Client: The target is Thioredoxin domain-containing protein, from Andropogoneae.

Target sequence: MGCCGSSAVDDEEHLDYSSGRVTIIPDLKCWEQKLEEANELGQTVVVKFSATWCGPCRNAAPLYAELSLKHSDLVFFSIDVDELPELVTQFDVRATPTFIFMRDMKEIDKLVGGNQEELQKKFDPYCQ

Starting nanobody: QVQLVESGGGSVQPGGSLRLSCVVSGYTISGLVIGWFRQVPGKGLEWVSGINGGDGSTYYADSVKGRFTISQDNAKNTVYLQMNSLKPEDTAMYYCAAAEYYGGVLYLSLYWGKGTQVTVSS

Predicted complex (target, then binder):
Amino acid sequence: MGCCGSSAVDDEEHLDYSSGRVTIIPDLKCWEQKLEEANELGQTVVVKFSATWCGPCRNAAPLYAELSLKHSDLVFFSIDVDELPELVTQFDVRATPTFIFMRDMKEIDKLVGGNQEELQKKFDPYCQ
Amino acid sequence: QVQLVESGGGSVQPGGSLRLSCVVSGYTISGLVIGWFRQVPGKGLEWVSGINGGDGSTYYADSVKGRFTISQDNAKNTVYLQMNSLKPEDTAMYYCAAAEYYGGVLYLSLYWGKGTQVTVSS
Repeated sequence: MGCCGSSAVDDEEHLDYSSGRVTIIPDLKCWEQKLEEANELGQTVVVKFSATWCGPCRNAAPLYAELSLKHSDLVFFSIDVDELPELVTQFDVRATPTFIFMRDMKEIDKLVGGNQEELQKKFDPYCQ
Repeated sequence: QVQLVESGGGSVQPGGSLRLSCVVSGYTISGLVIGWFRQVPGKGLEWVSGINGGDGSTYYADSVKGRFTISQDNAKNTVYLQMNSLKPEDTAMYYCAAAEYYGGVLYLSLYWGKGTQVTVSS
């Protein structure tokens, strides 16, 4: 019953976050536990919603992993839309990738899609 | 309205082959990511293979790599799944599904076919 793996192995079935600090959230129990842990530490959480079955959608995984290393003060989660439909509904996710920024257990920002420049600009307020 | 119609299912012995077809109408496949999913009764859906209709890139689950080949025929607006070296564990209802894929974004209003049964047994 352990919570969450820290990364997935690169293959056509899975997103590869092995080069970063991205936590893959497989179920609601892990979501609740990891989000509460981040909240207790006053951390901002970034959540990336992805469809792992969509091969071309995997292009953003290396950038997300890179951002997770660059912004060590943020917590990075990855969610498969097919594994956690409850969260897809909660955050009204209608497309992937969708990035949700959270603080104090609440959504504070949302980005749907976004090229590399748009994504990096979302992180500019958090750059040191 | 986008519609997907699967065909080509049937019964074969282990080691045999089948070719599934997914005919798409109401939208050109060049704007879609199209995939095959399968379901064994009592289990969830398992993704099998996918193709980017725009550039033809193909993707496979580990369980089918080297045995299954996905392809497209743009003139017929059709996606195929060639299934070789079939095993009893490949027995399932196979569904074709598609999503609009544009500007690097996958839109999650998926279109589904009705499914076609594949049975691999002696």

Consultant: All structures and outcomes here come from a structural model, so they are plausible predictions that remain untested.

Client: Numbering each chain sequentially, what do V105→I, Y107→N and L108→F do in the binder's CDR3?

Consultant: This mutant is far inferior by the score. In the parent, meaning the best design so far, Y107 rests on target A95, while L108 lies against target V81 and the stretch from V93 to T96. The mutant cannot be placed reliably, so no single substitution can be blamed.

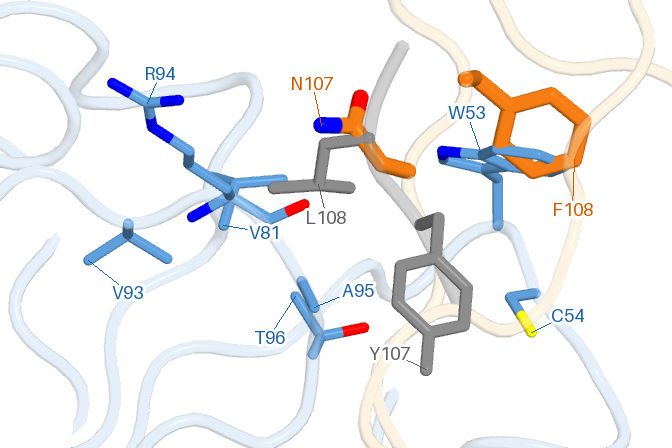
L108→F and Y107→N overlaid on the parent's pose, with old side chains gray, new ones orange, and target residues including V81, R94 and A95 blue. Here and below, any dashes link polar atoms that lie close in one sampled model; the text follows the consensus of the predictions, so the two can differ.

Client: What about L106→M alone, also in CDR3?

Consultant: It is expected to be a weaker binder. Methionine keeps leucine's packing on target W53 and C54 and the backbone hydrogen bond with T96, but loses C57. The pose shifts, taking binder N52 and Y59 off target P56, and these losses may outweigh the new contacts elsewhere.

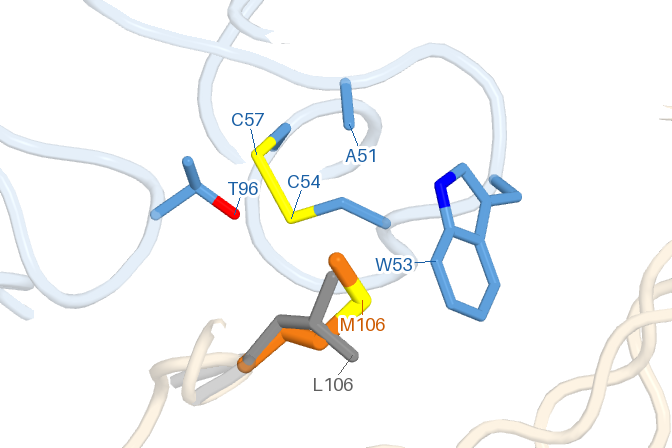
L106→M with target W53, C54, C57 and T96.

Client: And Y59→S in CDR2, with A99→G and L108→K in CDR3?

Consultant: By the score it is greatly inferior, and no dependable pose emerges. Serine and glycine remove material that covered target G55, P56 and W53, while lysine brings a charge to a largely nonpolar patch. Any of these could hurt.

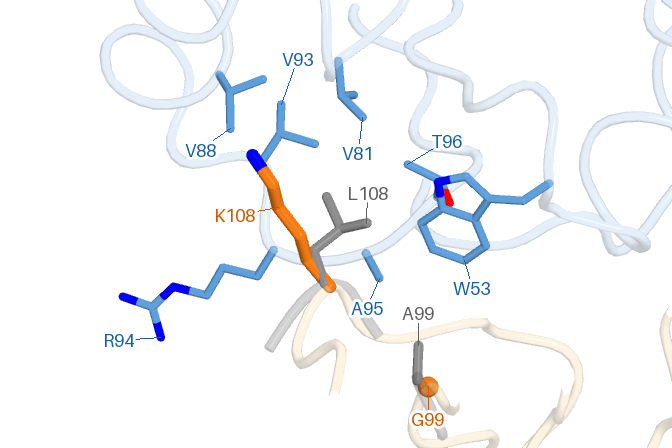
L108→K and A99→G with target W53, V81 and V93.

Client: How does V33→T in CDR1 fare?

Consultant: A weaker binder is expected. Valine sits against target W53, whereas threonine, similar in shape but more polar, only grazes it. The pose shifts here too, and binder N52 and Y59 again leave target P56.

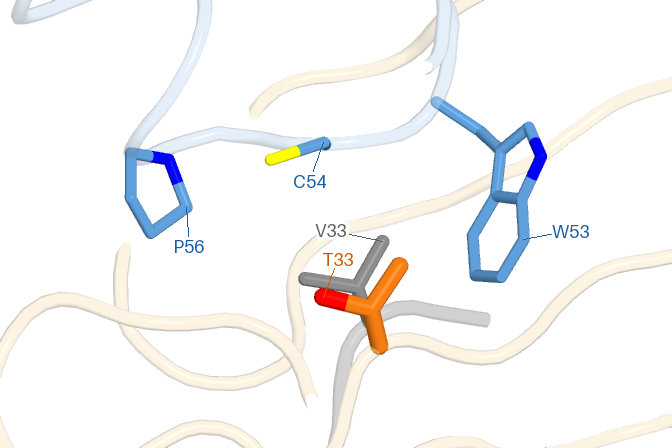
V33→T with target W53, C54 and P56.

Client: Suppose V33→T, V105→L and L106→M come together?

Consultant: That mutant is superior by the score and becomes the parent. V105 hardly reached the target, but the longer leucine packs against its A95, V112 and G113. T33 and M106 both contact target W53, and a shifted pose brings binder F37, W47 and Y59 onto target D82, T52 and W53, respectively. Since the other two substitutions each lose alone, L105 plausibly helps, though the gain may need the combination.

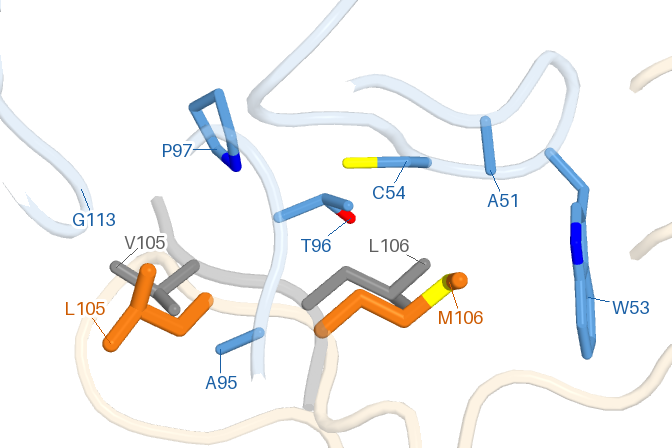
L106→M and V105→L with target W53, C54, A95 and G113.

Client: What follows from Y59→R, plus A97→G and G104→A in CDR3?

Consultant: We would expect a much weaker binder. The parent's Y59 lies against target W53 and R58, so arginine there might be repelled by R58. Binder A97 and G104 make only glancing contact, but exchanging glycine and alanine can alter loop shape. Without a trustworthy pose, these remain guesses.

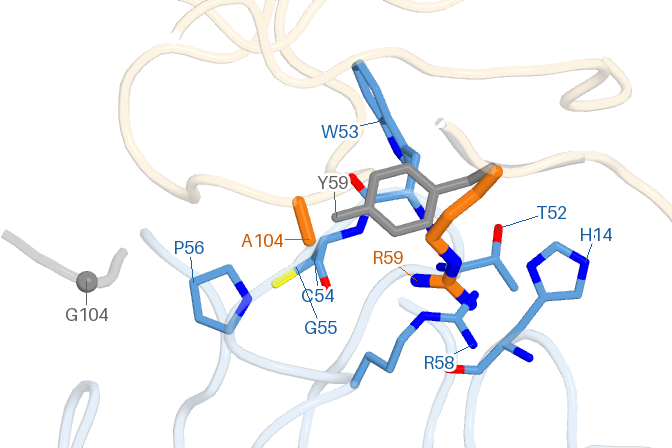
Y59→R and G104→A overlaid on the parent's pose, with target W53, P56 and R58.

Client: And M106→I by itself?

Consultant: It is far inferior by the score. Isoleucine retains the contacts with target W53, C54 and T96 and even adds P56. However, binder T33, F37 and W47 lose their packing on target W53, D82 and T52, respectively. Branching next to the backbone may change how the surrounding residues settle.

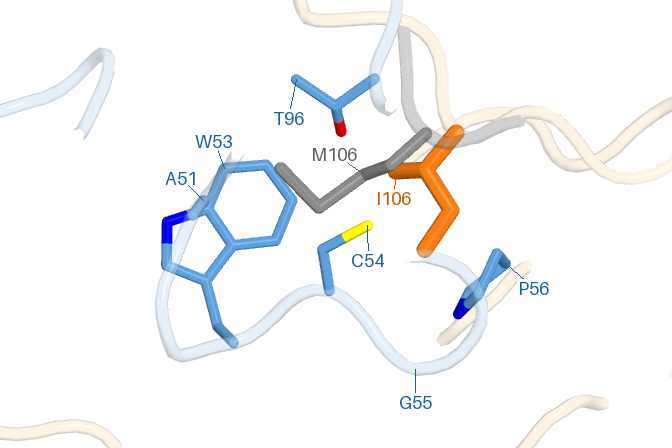
M106→I with target W53, C54, P56 and T96.

Client: What if T33→V and M106→L accompany L110→F in CDR3?

Consultant: The expected result is a much weaker binder. All three residues still touch target W53, and L106 regains target C57, but the contacts that binder F37, W47 and Y59 acquired in the parent disappear. The phenylalanine's effect cannot be separated from the two reversions.

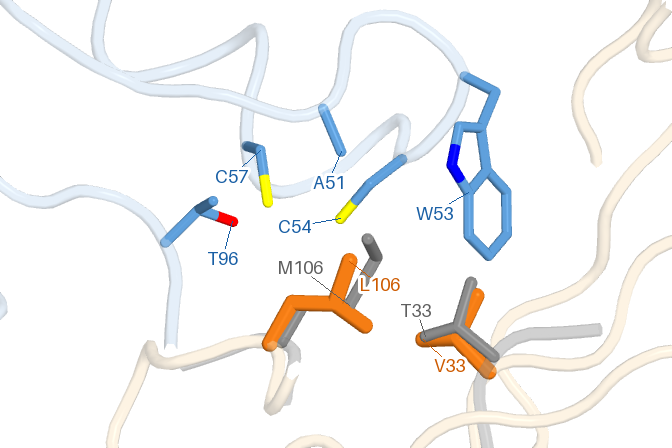
M106→L and T33→V with target W53, C54 and C57.

Client: How about L110→Y alone?

Consultant: This one is expected to be a stronger binder, and it is carried forward as the parent. Leucine offered only packing on target W53. Tyrosine preserves that, reaches target D82 and hydrogen bonds to it. A ring tipped with a hydroxyl seems to suit this spot, where an aromatic surface meets an acid. The gain comes although binder L105 loses target G113 and binder D62 nears the like-charged target D11.

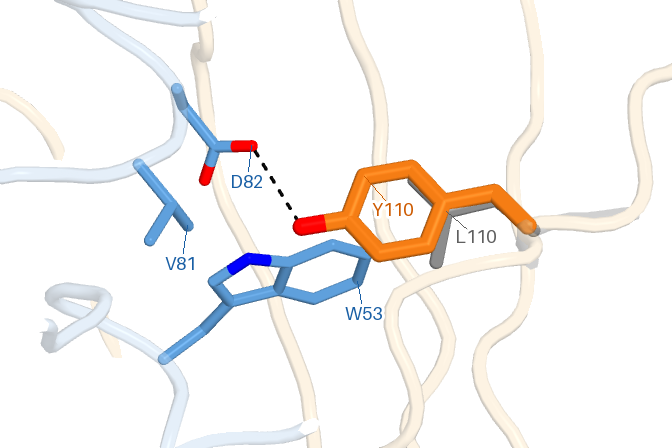
L110→Y with target W53, V81 and D82.

Client: What do Y59→N, Y101→V and Y110→R do?

Consultant: They leave the mutant greatly inferior by the score. R110 stays on target W53 and forms a salt bridge with D82. But N59 gives up tyrosine's packing on target W53 and R58, and V101, in CDR3, no longer reaches target P56. Losing those rings may cost more than the charge pair returns.

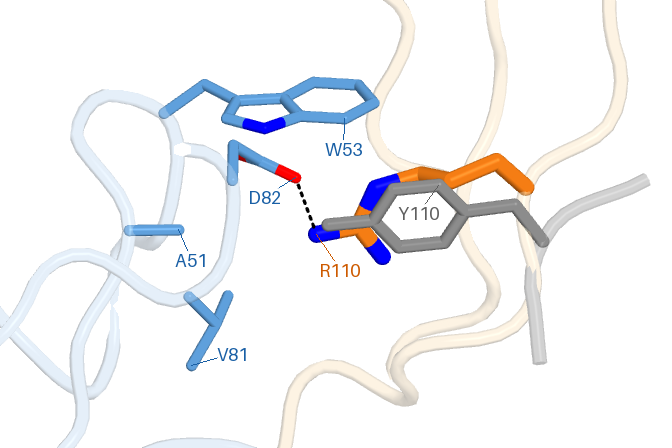
Y110→R with target W53, V81 and D82.

Client: And Y110→R alongside M106→S and L108→W?

Consultant: A far weaker binder is predicted, with no reliable placement on the target. Serine is probably too small to replace methionine against target W53 and C54, and tryptophan may crowd the patch around target V81 and V93, but there are no new contacts to check this against.

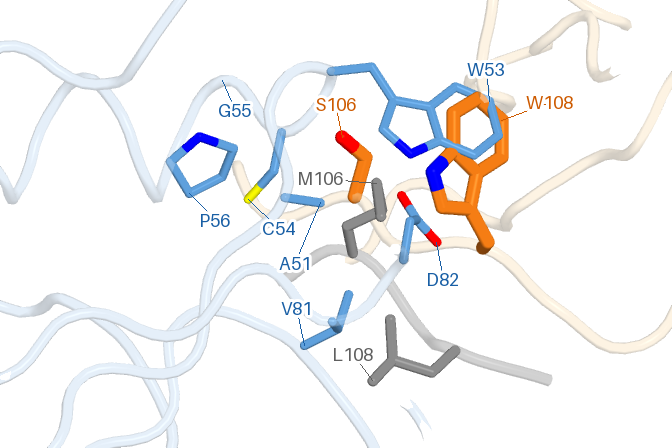
L108→W and M106→S overlaid on the parent's pose, with target W53, C54 and V81.

Client: What happens with I34→V in CDR1, A97→T and L108→V?

Consultant: The mutant is about level by the score, so the parent stays. V34, like isoleucine, only brushes target W53, while T97 now packs against it. The shorter V108 loses target V81, V93 and T96 but keeps the backbone hydrogen bond with R94. Gains and losses may cancel.

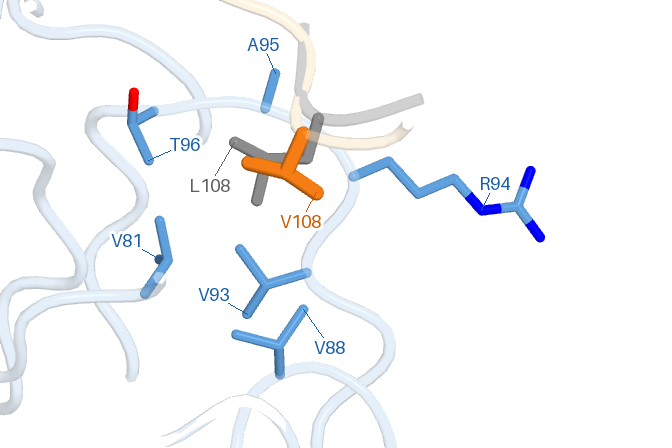
L108→V with target V81, V93, R94 and A95.

Client: And I34→L, Y59→F and M106→G?

Consultant: That is expected to be a much weaker binder, and its pose is uncertain. The first two substitutions are chemically mild. Glycine removes the side chain lying on target W53 and C54 and may loosen the backbone that pairs with target T96, making it a suspect, though it is not isolated.

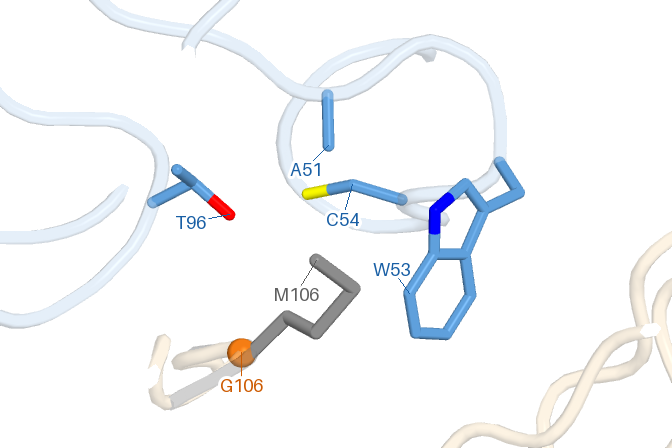
M106→G with target W53, C54 and T96.

Client: How does G50→R in CDR2 do with L105→Y and L108→M?

Consultant: By the score, it is far inferior. R50 gains packing on target W53, Y105 trades target V112 for G113, and M108 adds target V88 to leucine's contacts. Meanwhile binder Y59 loses target W53, and binder F37 loses target D82. Perhaps the bulky arginine displaces its neighbours, but the contacts do not settle the cause.

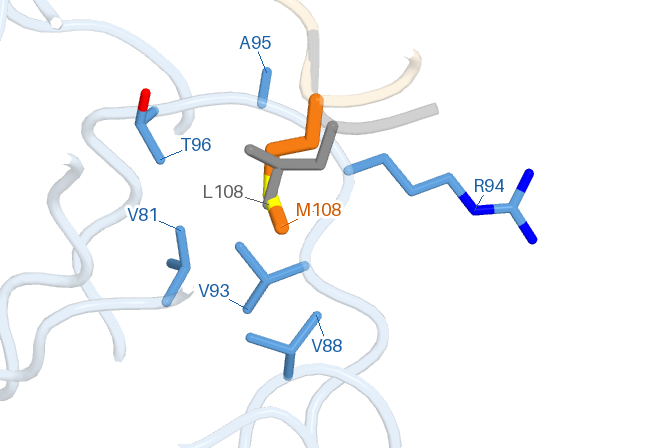
L108→M with target V81, V88, V93 and R94.

Client: What about just L108→I?

Consultant: Predicted binding is essentially unchanged, and the parent keeps leucine. Isoleucine picks up target V88 and lets go of A95 and T96, while holding V81, V93 and the backbone bond with R94. This patch apparently accepts either aliphatic shape.

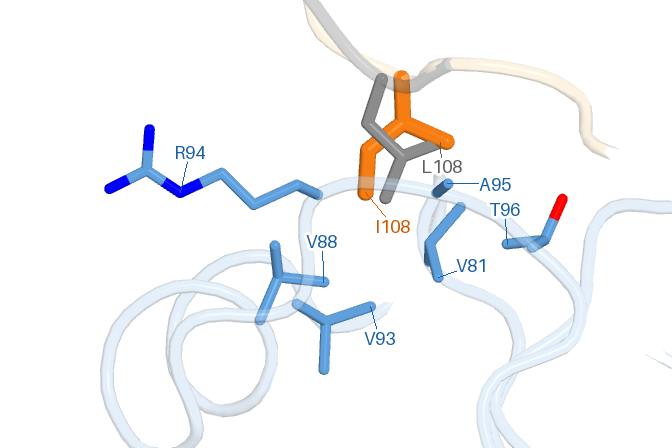
L108→I with target V81, V88, V93 and R94.

Client: And T28→S and I34→V in CDR1, with N52→L in CDR2?

Consultant: The mutant is inferior by the score. Binder position 28 has no stable contact either way, position 34 still skims target W53, and L52 scarcely meets target G55. Binder L105 even regains target G113, so the contacts do not explain the decline.

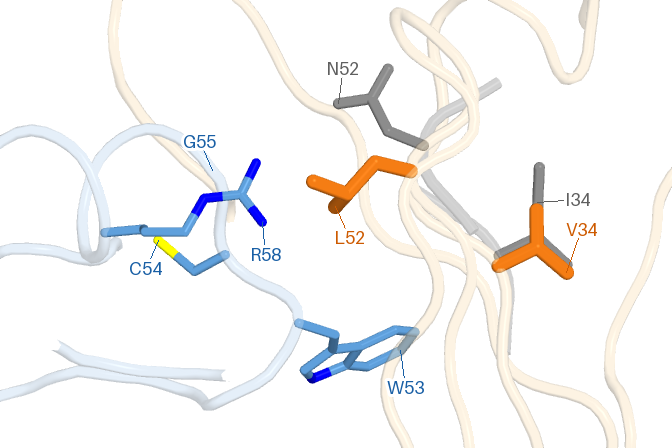
I34→V and N52→L with target W53 and G55.

Client: What comes of I34→D, M106→F and Y110→E?

Consultant: A far weaker binder is expected, in a different pose. F106 lies on target A95 instead of W53 and C54, and D34 has no lasting contact. E110 loses tyrosine's hold on target W53 and D82. Repulsion from D82 could contribute, as could the bulk of F106.

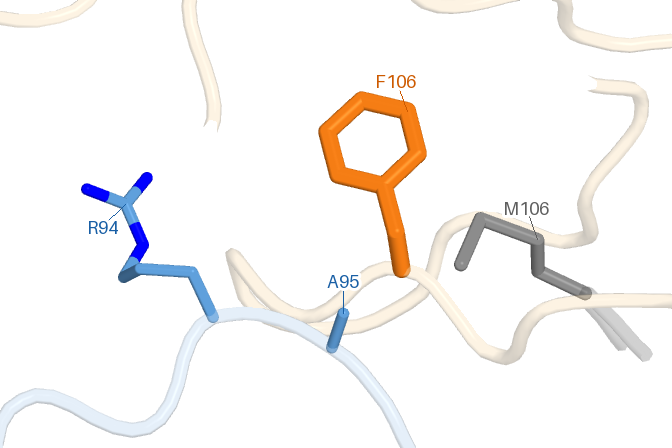
M106→F with target R94 and A95, the parent overlaid on the new pose.

Client: And I34→T, G104→E and L108→Y?

Consultant: It is comparable to the parent by the score and is not adopted. E104 makes new hydrogen bonds with target G114 and N115, Y108 bonds to the backbones of target V81 and R94, and T34 remains marginal. Binder Y101, L105 and Y107 lose packing on target P56, V112 and A95, respectively, which may offset the added bonds.

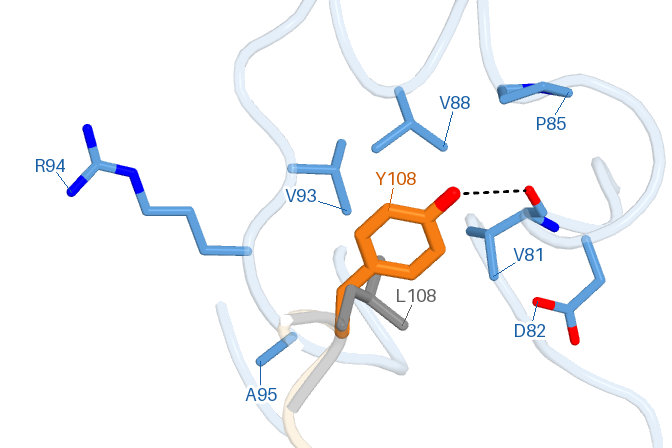
L108→Y with target V81, V88 and R94.

Client: Which design is best overall?

Consultant: The one carrying V33→T, V105→L, L106→M and L110→Y. It is far superior to the start by the score, and its interface is modelled with confidence.

Final sequence: QVQLVESGGGSVQPGGSLRLSCVVSGYTISGLTIGWFRQVPGKGLEWVSGINGGDGSTYYADSVKGRFTISQDNAKNTVYLQMNSLKPEDTAMYYCAAAEYYGGLMYLSYYWGKGTQVTVSS

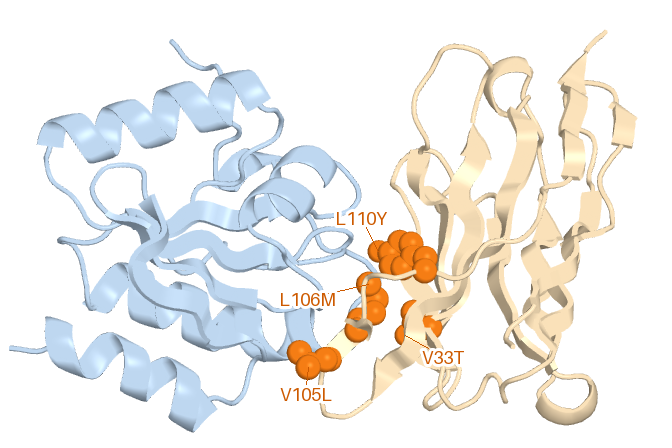
The whole final complex, with the target pale blue, the binder pale orange and side chains that differ from the start as orange spheres.

Client: So what does this target want from a binder?

Consultant: The predictions favor surrounding target W53, here with binder T33, F37, W47, Y59, M106 and Y110. Tyrosine at 110 has the clearest support, probably because it also bonds to target D82. Binder positions 106 and 108 pair their backbones with target T96 and R94. Methionine at 106 and threonine at 33 are favored only in combination with leucine at 105, which reaches target A95 and V112. Position 108 suits leucine or isoleucine, and tolerates valine or tyrosine alongside other substitutions.

The predictions disfavor isoleucine at 106. Less certainly, since these come in groups, they argue against tiny residues at 106, charges at 108 or 110, bulk at 50, and replacing Y59 or Y101. Extra contacts tend not to pay when the existing packing around target W53 is lost.